# A Nanobody Against a DUF3630 Family Protein

A phenylalanine on a helix, directly beside an aspartate, marked the modelled binding site on this DUF3630 family protein from Fodinibius.

Target sequence: MKNTNTVLIQKDNLCIEQCSCCDNIHLMYQSLLLKFTPESFADFEAALSKLDFENRAITFGDGTDKMLINTPQKEIQLCFTKKEFELLRQSLKEALLMLEVSHILYG

Starting nanobody: QVQLVESGGGLVRTGGSLRLSCAASGSIAGIFLAKWYRQAPGLQREWIATIYVDGSTEYASSVEGRFTGSRENEETVYLYLNNLEPEDTAVYYCEVLLGFFGTYYWGQGTQVTVSS

Co-folded model of the target and the binder:
């Protein structure tokens, strides 16, 4: 656990923080730890903000609907229910806002 | 291993049209988003369009209504340049994010020249 990270968003099952050593952003959600540069984090939020769950969701054999998001490794896809996707999208937006507020206050 | 190839530039008269192409190969992931830029001689590089993973688009005000971005498939995006004017003369670049983290890839550029 890095003791110099800045927590941008903390929720029950989701945390987004910025590492003071390199400014990279870590998204911890469920079983995932995703790492971003500041630029790729902003681009990821922008991309997800354009997605519509109902248009992209698939129905699994158990009747549940989930959205699949590609990763750089074709064999690995991220898989979210509607509730999980909406929490992720909202949290990304809030984290970007917190980054901007932090920059203004610190700088 | 990853190659990003831009094409479709050329010489065209005022009012003409071109289709630029940006194709990624050698990647295990598709294009998550693509950005188009242009740079005229002596000027700074200008962002002009973004094409997102779902095919939605955003444009700079300088080109909105004239340029249209689209996604052909997971590996290729286009930029349609319509109603070209001499001030659109520039080298056009494609920058892509493959997957959602890490590496951006940048093309060599394709020249667009608009004559009077």
């Amino acid at each position: 656990m890095k003791n110099t990270n800045t927590v941008l968003i903390q929720k029950d099952n989701l945390c987004i923080e910025q590492c003071s050593c390199c400014d990279n952003i870590h998204l911890m959600y469920q079983s995932l730890l995703l790492k971003f540069t500041p630029e790729s984090f902003a681009d990821f939020e922008a991309a997800l903000s354009k997605l519509d769950f109902e248009n992209r969701a698939i129905t699994f054999g158990d009747g549940t609907d989930k959205m699949l998001i590609n990763t750089p490794q074709k064999e690995i896809q991220l898989c979210f229910t509607k509730k999980e996707f909406e929490l992720l999208r909202q949290s990304l937006k809030e984290a970007l806002l917190m980054l901007e507020v932090s920059h203004i206050l610190y700088g | 291993q990853v190659q990003l190839v831009e094409s479709g530039g050329g010489l065209v008269r005022t009012g003409g049209s071109l289709r630029l192409s940006c194709a990624a190969s050698g990647s295990i992931a598709g294009i998550f988003l693509a950005k188009w830029y242009r740079q005229a001689p002596g000027l700074q590089r200008e962002w002009i369009a973004t094409i997102y993973v779902d095919g939605s688009t955003e444009y700079a005000s300088s080109v909105e209504g004239r340029f249209t971005g689209s996604r052909e498939n997971e590996e290729t995006v286009y930029l349609y340049l319509n109603n070209l004017e001499p001030e659109d003369t520039a080298v056009y670049y494609c920058e892509v994010l493959l997957g959602f983290f890490g590496t951006y890839y940048w093309g060599q550029g394709t020249q667009v020249t608009v004559s009077s």

All structures and binding effects here were predicted, and none is an experimental finding. Swaps were made only in the nanobody, numbered sequentially rather than by an antibody scheme. Each variant was built on and compared with the current lead, initially the starting design.

## 1. A29→Y, K35→V and Y104→H

In CDR1, A29 touched target P72 and K35 formed a salt bridge with target D43. In CDR3, Y104 lay against target E39 and S40 and hydrogen-bonded to D43. I would call this variant a heavy loser for predicted binding. No reliable pose emerged, perhaps because both polar partners of D43 had changed.

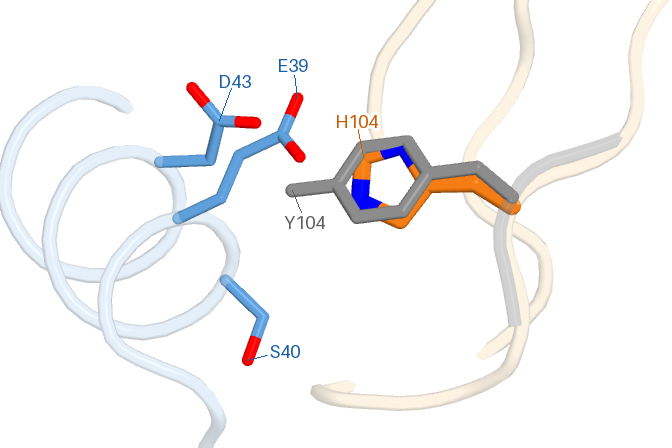
Y104→H is overlaid on the earlier pose, with the old side chain gray, the new one orange and target E39, S40 and D43 blue. In every panel, a dashed line is a polar contact in that particular model; a bond that most other predictions lack is treated as absent in the text.

## 2. K35→R and Y104→L

These swaps replaced the same partners of target D43. When binding was examined, the computed result was a large loss. Placement was uncertain. Arginine kept the charge, but its different shape or leucine's missing hydroxyl could have mattered.

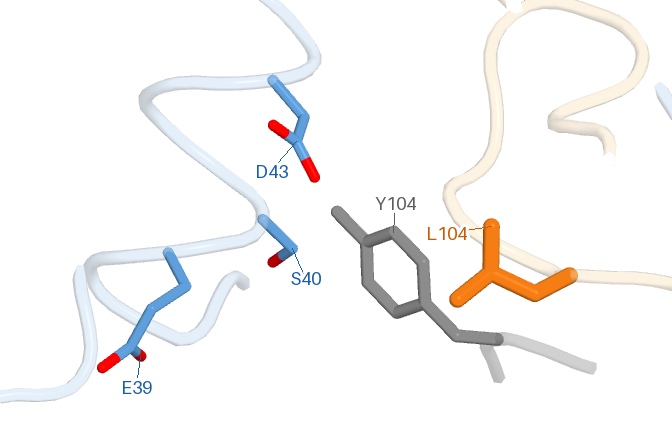
Y104→L is shown with target E39, S40 and D43.

## 3. A29→W

Tryptophan replaced the alanine against target P72. Evaluated in the model, the swap hurt binding. Its contacts were unresolved, though the bulky ring may have crowded CDR1 against the target loop.

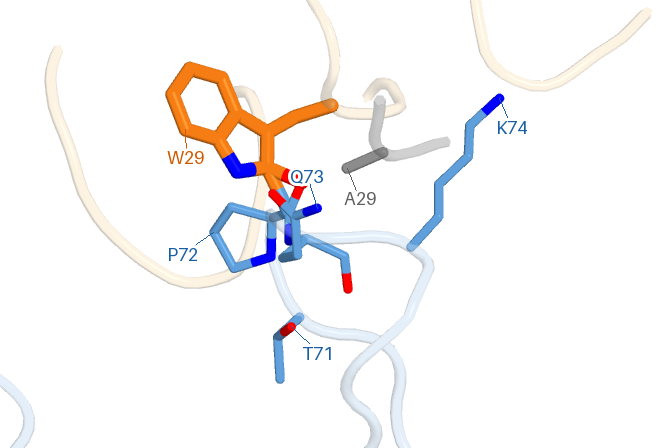
A29→W appears beside target T71, P72, Q73 and K74.

## 4. F32→V, K35→N and G99→Y

F32 rested on target F44, A47 and L48, K35 paired with target D43, and G99 grazed target T71 and P72. The model suggested that these swaps severely hindered recognition. Without a dependable pose, lost packing, lost charge and added bulk all remained possible causes.

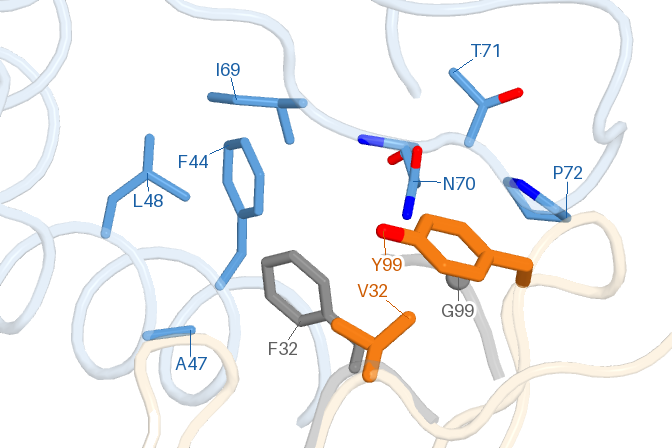
F32→V and G99→Y are overlaid on the earlier pose near target F44, A47, L48, T71 and P72.

## 5. L33→N and Y104→S

L33 and Y104 both contacted target D43. Predicted affinity fell sharply after the swaps. No clear arrangement emerged, but the smaller polar side chains may have covered the helix poorly.

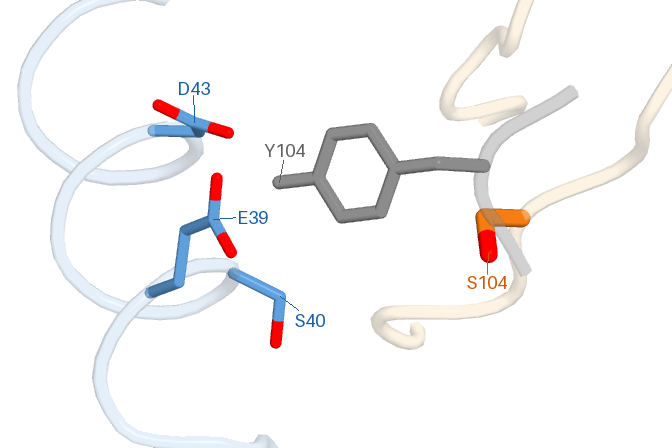
Y104→S is shown with target E39, S40 and D43.

## 6. D54→L

D54 in CDR2 lay against target K50. For this binder, the swap was predicted to hinder binding greatly. The pose was uncertain, though a greasy side chain plausibly suited the neighbouring positive charge less than an acid did.

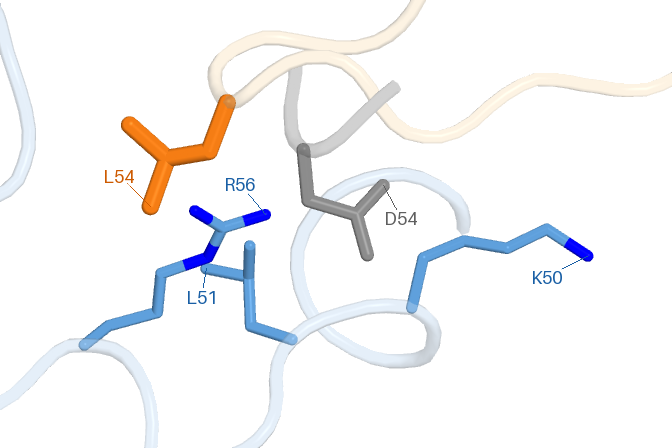
D54→L appears with target K50, L51 and R56.

## 7. V53→K and E95→Y

V53 in CDR2 touched target L51, while E95 in CDR3 sat near the like-charged target E39. I would call the pair a loser for predicted binding, by a wide margin. Contacts could not be assigned, but lysine near target L51 and R56 may have outweighed any relief of repulsion.

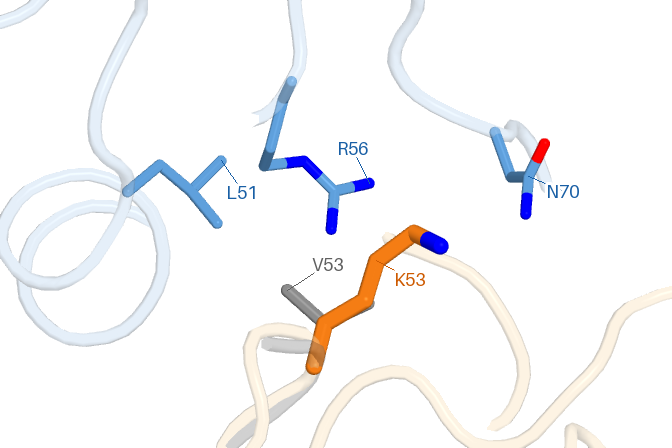
V53→K is overlaid on the earlier pose near target L51, R56 and N70.

## 8. A29→S and G30→E

A29 touched target P72, and its CDR1 neighbour G30 had no lasting contact. Examination of binding gave a computed gain, making this variant the current lead.

S29 met target N70 and hydrogen-bonded to the backbone of target T71. E30 formed a salt bridge with target R56 and a hydrogen bond with N70. Nearby, the binder's F32 reached target I69. Pairing previously unused polar groups probably helped, although neither swap was tested alone.

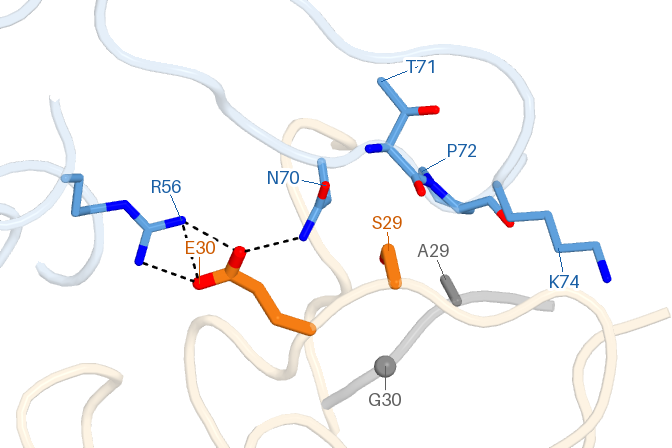
A29→S and G30→E are shown with target R56, N70, T71, P72 and K74.

## 9. F100→P

F100 in CDR3 sat among hydrophobic target residues, including L34, F44, L48, I69 and L78, and shared a backbone hydrogen bond with target N70. On evaluation, the swap helped predicted binding and joined the current lead.

P100 touched only target F44 and I69, and the binder's E30 lost its salt bridge. These reduced contacts did not explain the gain, although proline may have stiffened the loop in a useful shape.

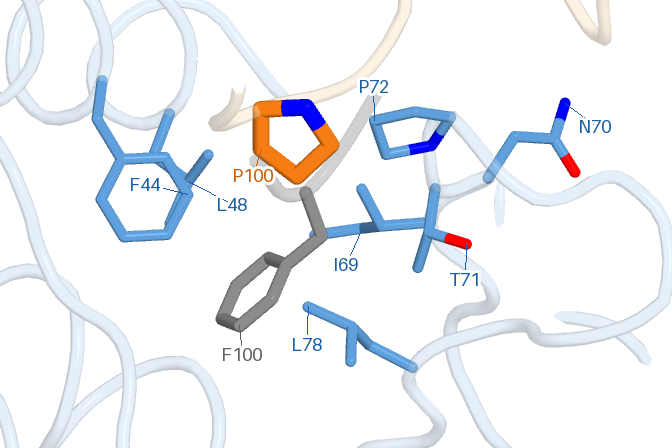
F100→P appears among target F44, L48, I69, N70 and L78.

## 10. F32→V, Y52→R and E58→W

F32 touched target F44 and A47. In CDR2, Y52 covered target A46, A47 and K50, and E58 formed a salt bridge with that lysine. The model suggested much poorer recognition. It gave no trustworthy pose, possibly because aromatic packing was lost and the charges around target K50 became less favorable.

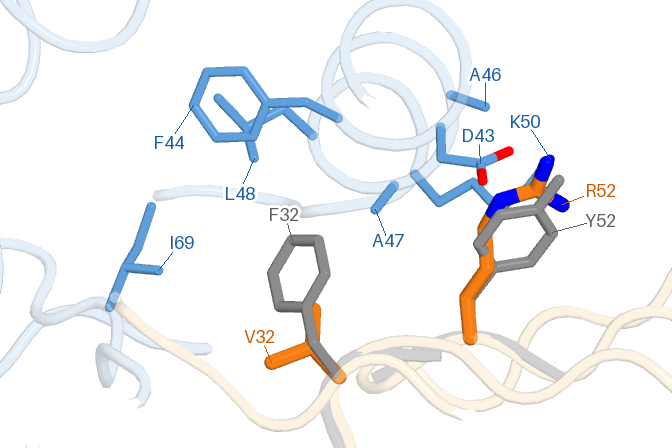
Y52→R and F32→V are overlaid on the earlier pose near target F44, A46, A47 and K50.

## 11. Y52→D, D54→E and L98→I

Y52 lay along the target helix, D54 now touched target L51, and L98 skimmed target T71 and P72. Computed affinity dropped far below that of the current lead. The geometry was unresolved, but aspartate may have been a poor substitute for a ring over the helix's alanines.

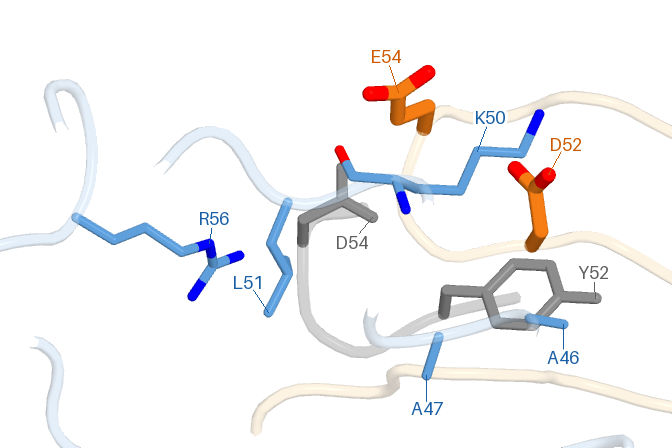
Y52→D and D54→E are shown with target A46, A47, K50, L51 and R56.

## 12. P100→R and Y104→F

P100 contacted target F44 and I69, and Y104 hydrogen-bonded to target D43. For this binder, the pair was expected to hinder binding severely. No firm pose resulted. A charge in hydrophobic surroundings, the missing hydroxyl or both could have been responsible.

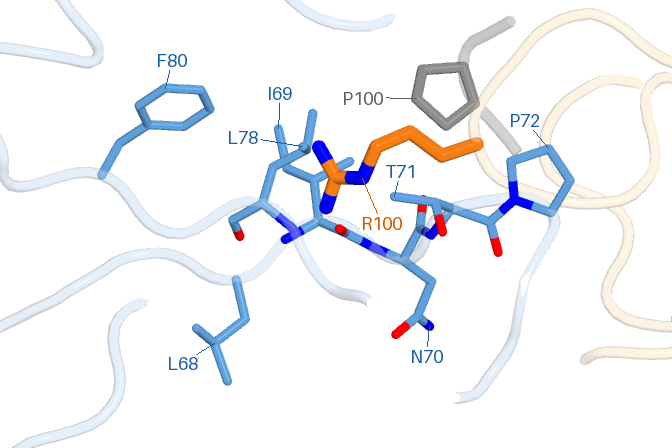
P100→R is overlaid on the earlier pose near target I69, N70, L78 and F80.

## 13. Y52→Q, D54→T and F101→G

Y52 and D54 covered the target from A46 to L51, while F101 in CDR3 touched target L34, F36, T71 and P72. I would call these swaps a major loser for modelled binding. The binder could not be placed reliably, perhaps because removing both rings sacrificed too much packing.

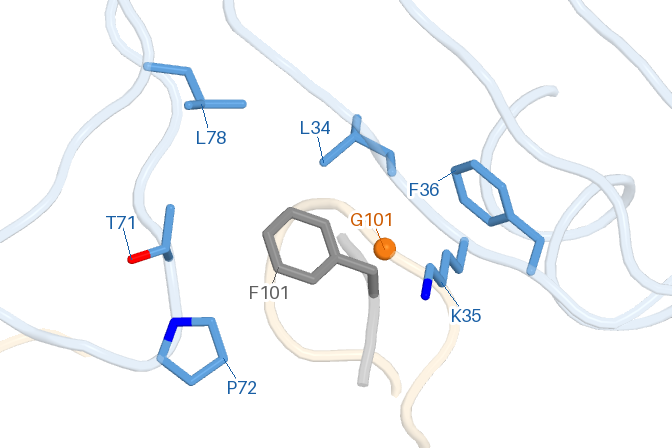
F101→G appears with target L34, F36, T71 and P72.

## 14. D54→N and Y104→H

D54 touched target L51, and Y104 engaged target E39, S40 and D43. The predicted result for binding was a loss relative to the current lead.

N54 shifted to target K50. H104 kept the hydrogen bond to D43 but no longer covered E39. That bond was apparently insufficient to offset the smaller ring, the charge lost in CDR2 or both.

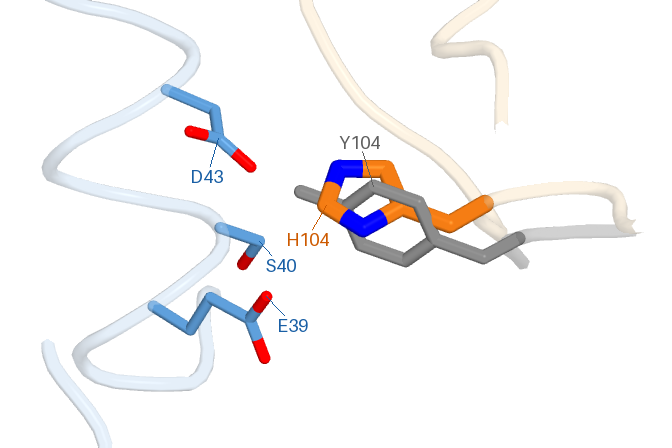
Y104→H is shown with target E39, S40 and D43.

## 15. D54→E and Y104→I

The residues facing target L51 and target E39, S40 and D43 were replaced again. Evaluated together, the swaps hurt predicted binding.

E54 met target K50, while I104 retained packing on E39 and S40 without a hydrogen bond to D43. That missing bond may have contributed, as may the lost contact between the binder's F101 and target F36.

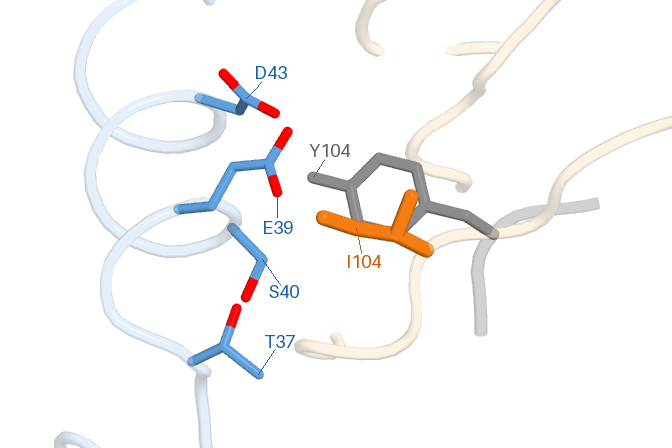
Y104→I appears beside target T37, E39, S40 and D43.

## 16. E30→R

E30 lay against target N70 and hydrogen-bonded to it. The model suggested that reversing its charge hindered recognition.

R30 still touched N70 but made no hydrogen bond, and the binder's S29 lost its bond to target T71. Arginine probably disturbed this polar network and may have been repelled by target R56.

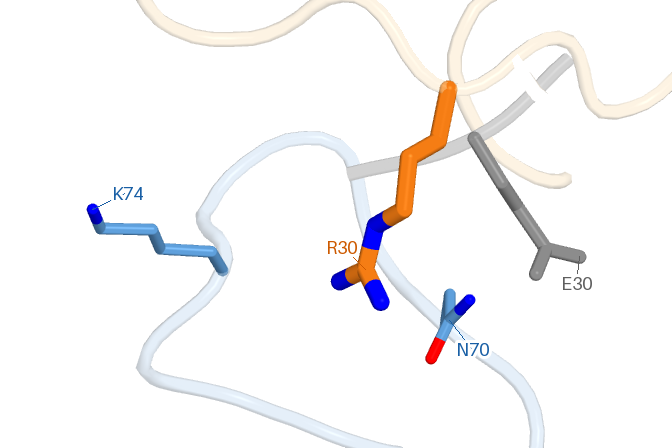
E30→R is shown with target N70 and K74.

## 17. Y52→R, S56→F and G99→L

Y52 covered target A46, A47 and K50, S56 brushed that lysine, and G99 lightly met the target loop from N70 to P72. Predicted affinity decreased steeply. New contacts were indeterminate, leaving repulsion from target K50 and crowding by the larger side chains as possibilities.

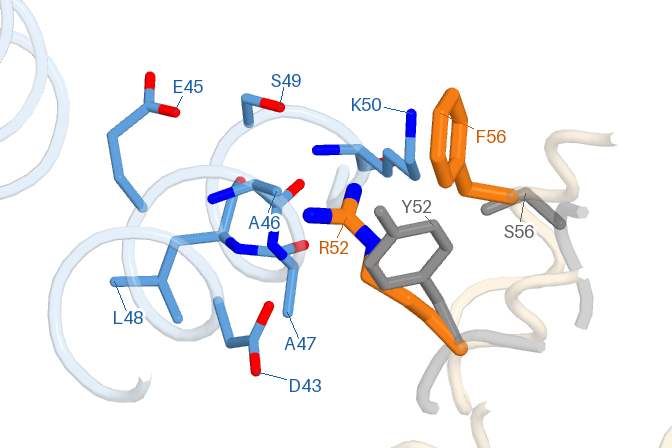
Y52→R and S56→F are overlaid on the earlier pose near target A46, A47 and K50.

## 18. V53→I, L97→F and F101→T

V53 scarcely reached target L51 and R56, L97 in CDR3 had no persistent contact, and F101 rested on target L34, F36, T71 and P72. For this binder, the swaps were predicted to help binding greatly, and the variant became the current lead.

I53 packed against target A47 and L51, and F97 covered target S40, D43 and F44. T101 lay along the target strand from L34 to F36, hydrogen-bonding to the backbone of target K35 and, through its own backbone, to target S40. The binder's E30 also regained its salt bridge with target R56. Fuller packing on the helix and polar pairing with the strand probably contributed, but their shares could not be separated.

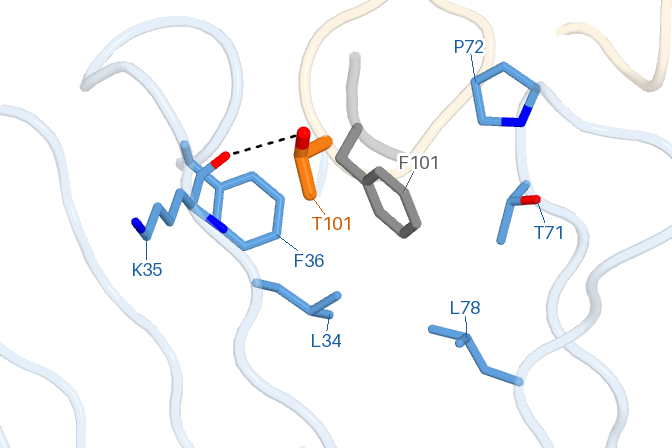
F101→T appears with target L34, K35, F36, T71 and P72.

## 19. F97→Y

This swap added a hydroxyl to the ring lying on target S40, D43 and F44. I would call it neutral for predicted binding, and the current lead kept F97. Y97 retained D43 and F44 but left S40, suggesting that the ring supplied the useful contact and the hydroxyl added little.

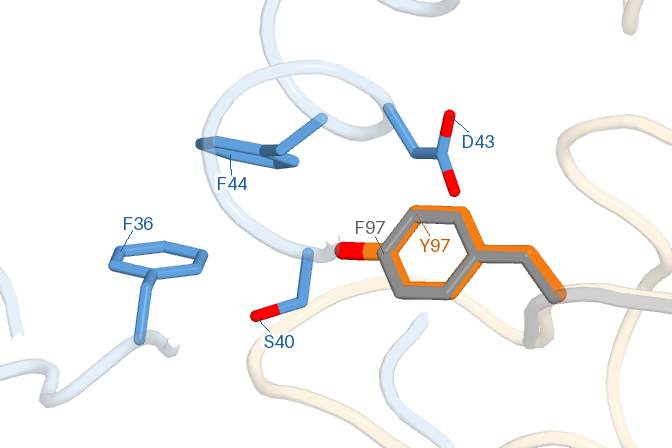
F97→Y is shown with target F36, S40, D43 and F44.

## The final design and the target's preferences

The best design was variant 18, predicted to bind far better than the start and modelled with a confident interface. It carried A29→S, G30→E, V53→I, L97→F, F100→P and F101→T.

Final sequence: QVQLVESGGGLVRTGGSLRLSCAASGSISEIFLAKWYRQAPGLQREWIATIYIDGSTEYASSVEGRFTGSRENEETVYLYLNNLEPEDTAVYYCEVFLGPTGTYYWGQGTQVTVSS

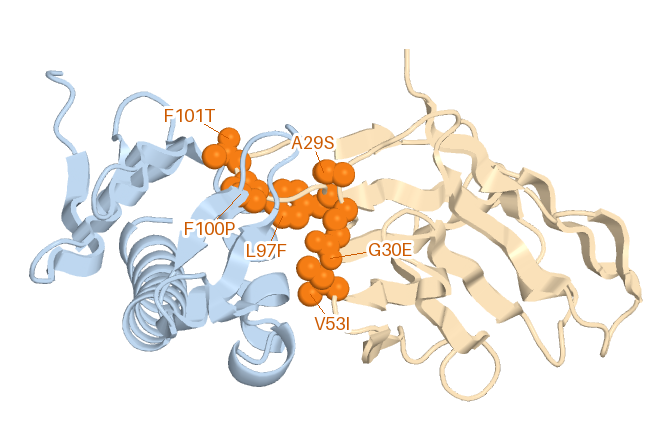
The whole final complex shows the target in pale blue, the binder in pale orange and side chains differing from the start as orange spheres.

The predictions favored hydrophobic cover over the target surface from F44 to L51. The binder supplied rings at 32, 52 and 97, a branched aliphatic side chain at 53 and proline at 100. Phenylalanine and tyrosine served about equally at 97.

Around that core, they favored matched polar groups. Binder K35 and Y104 engaged target D43, the acid at 30 paired with target R56 and N70, and D54 sat by target K50. Small hydroxyl-bearing residues at 29 and 101 bonded to the target backbone.

The clearest choices to avoid, each predicted to weaken binding on its own, were tryptophan at 29, arginine at 30 and leucine at 54. Every variant replacing binder F32, K35, Y52 or Y104 also fared worse, but always alongside other swaps, so the predictions favored keeping these residues without establishing the worth of each.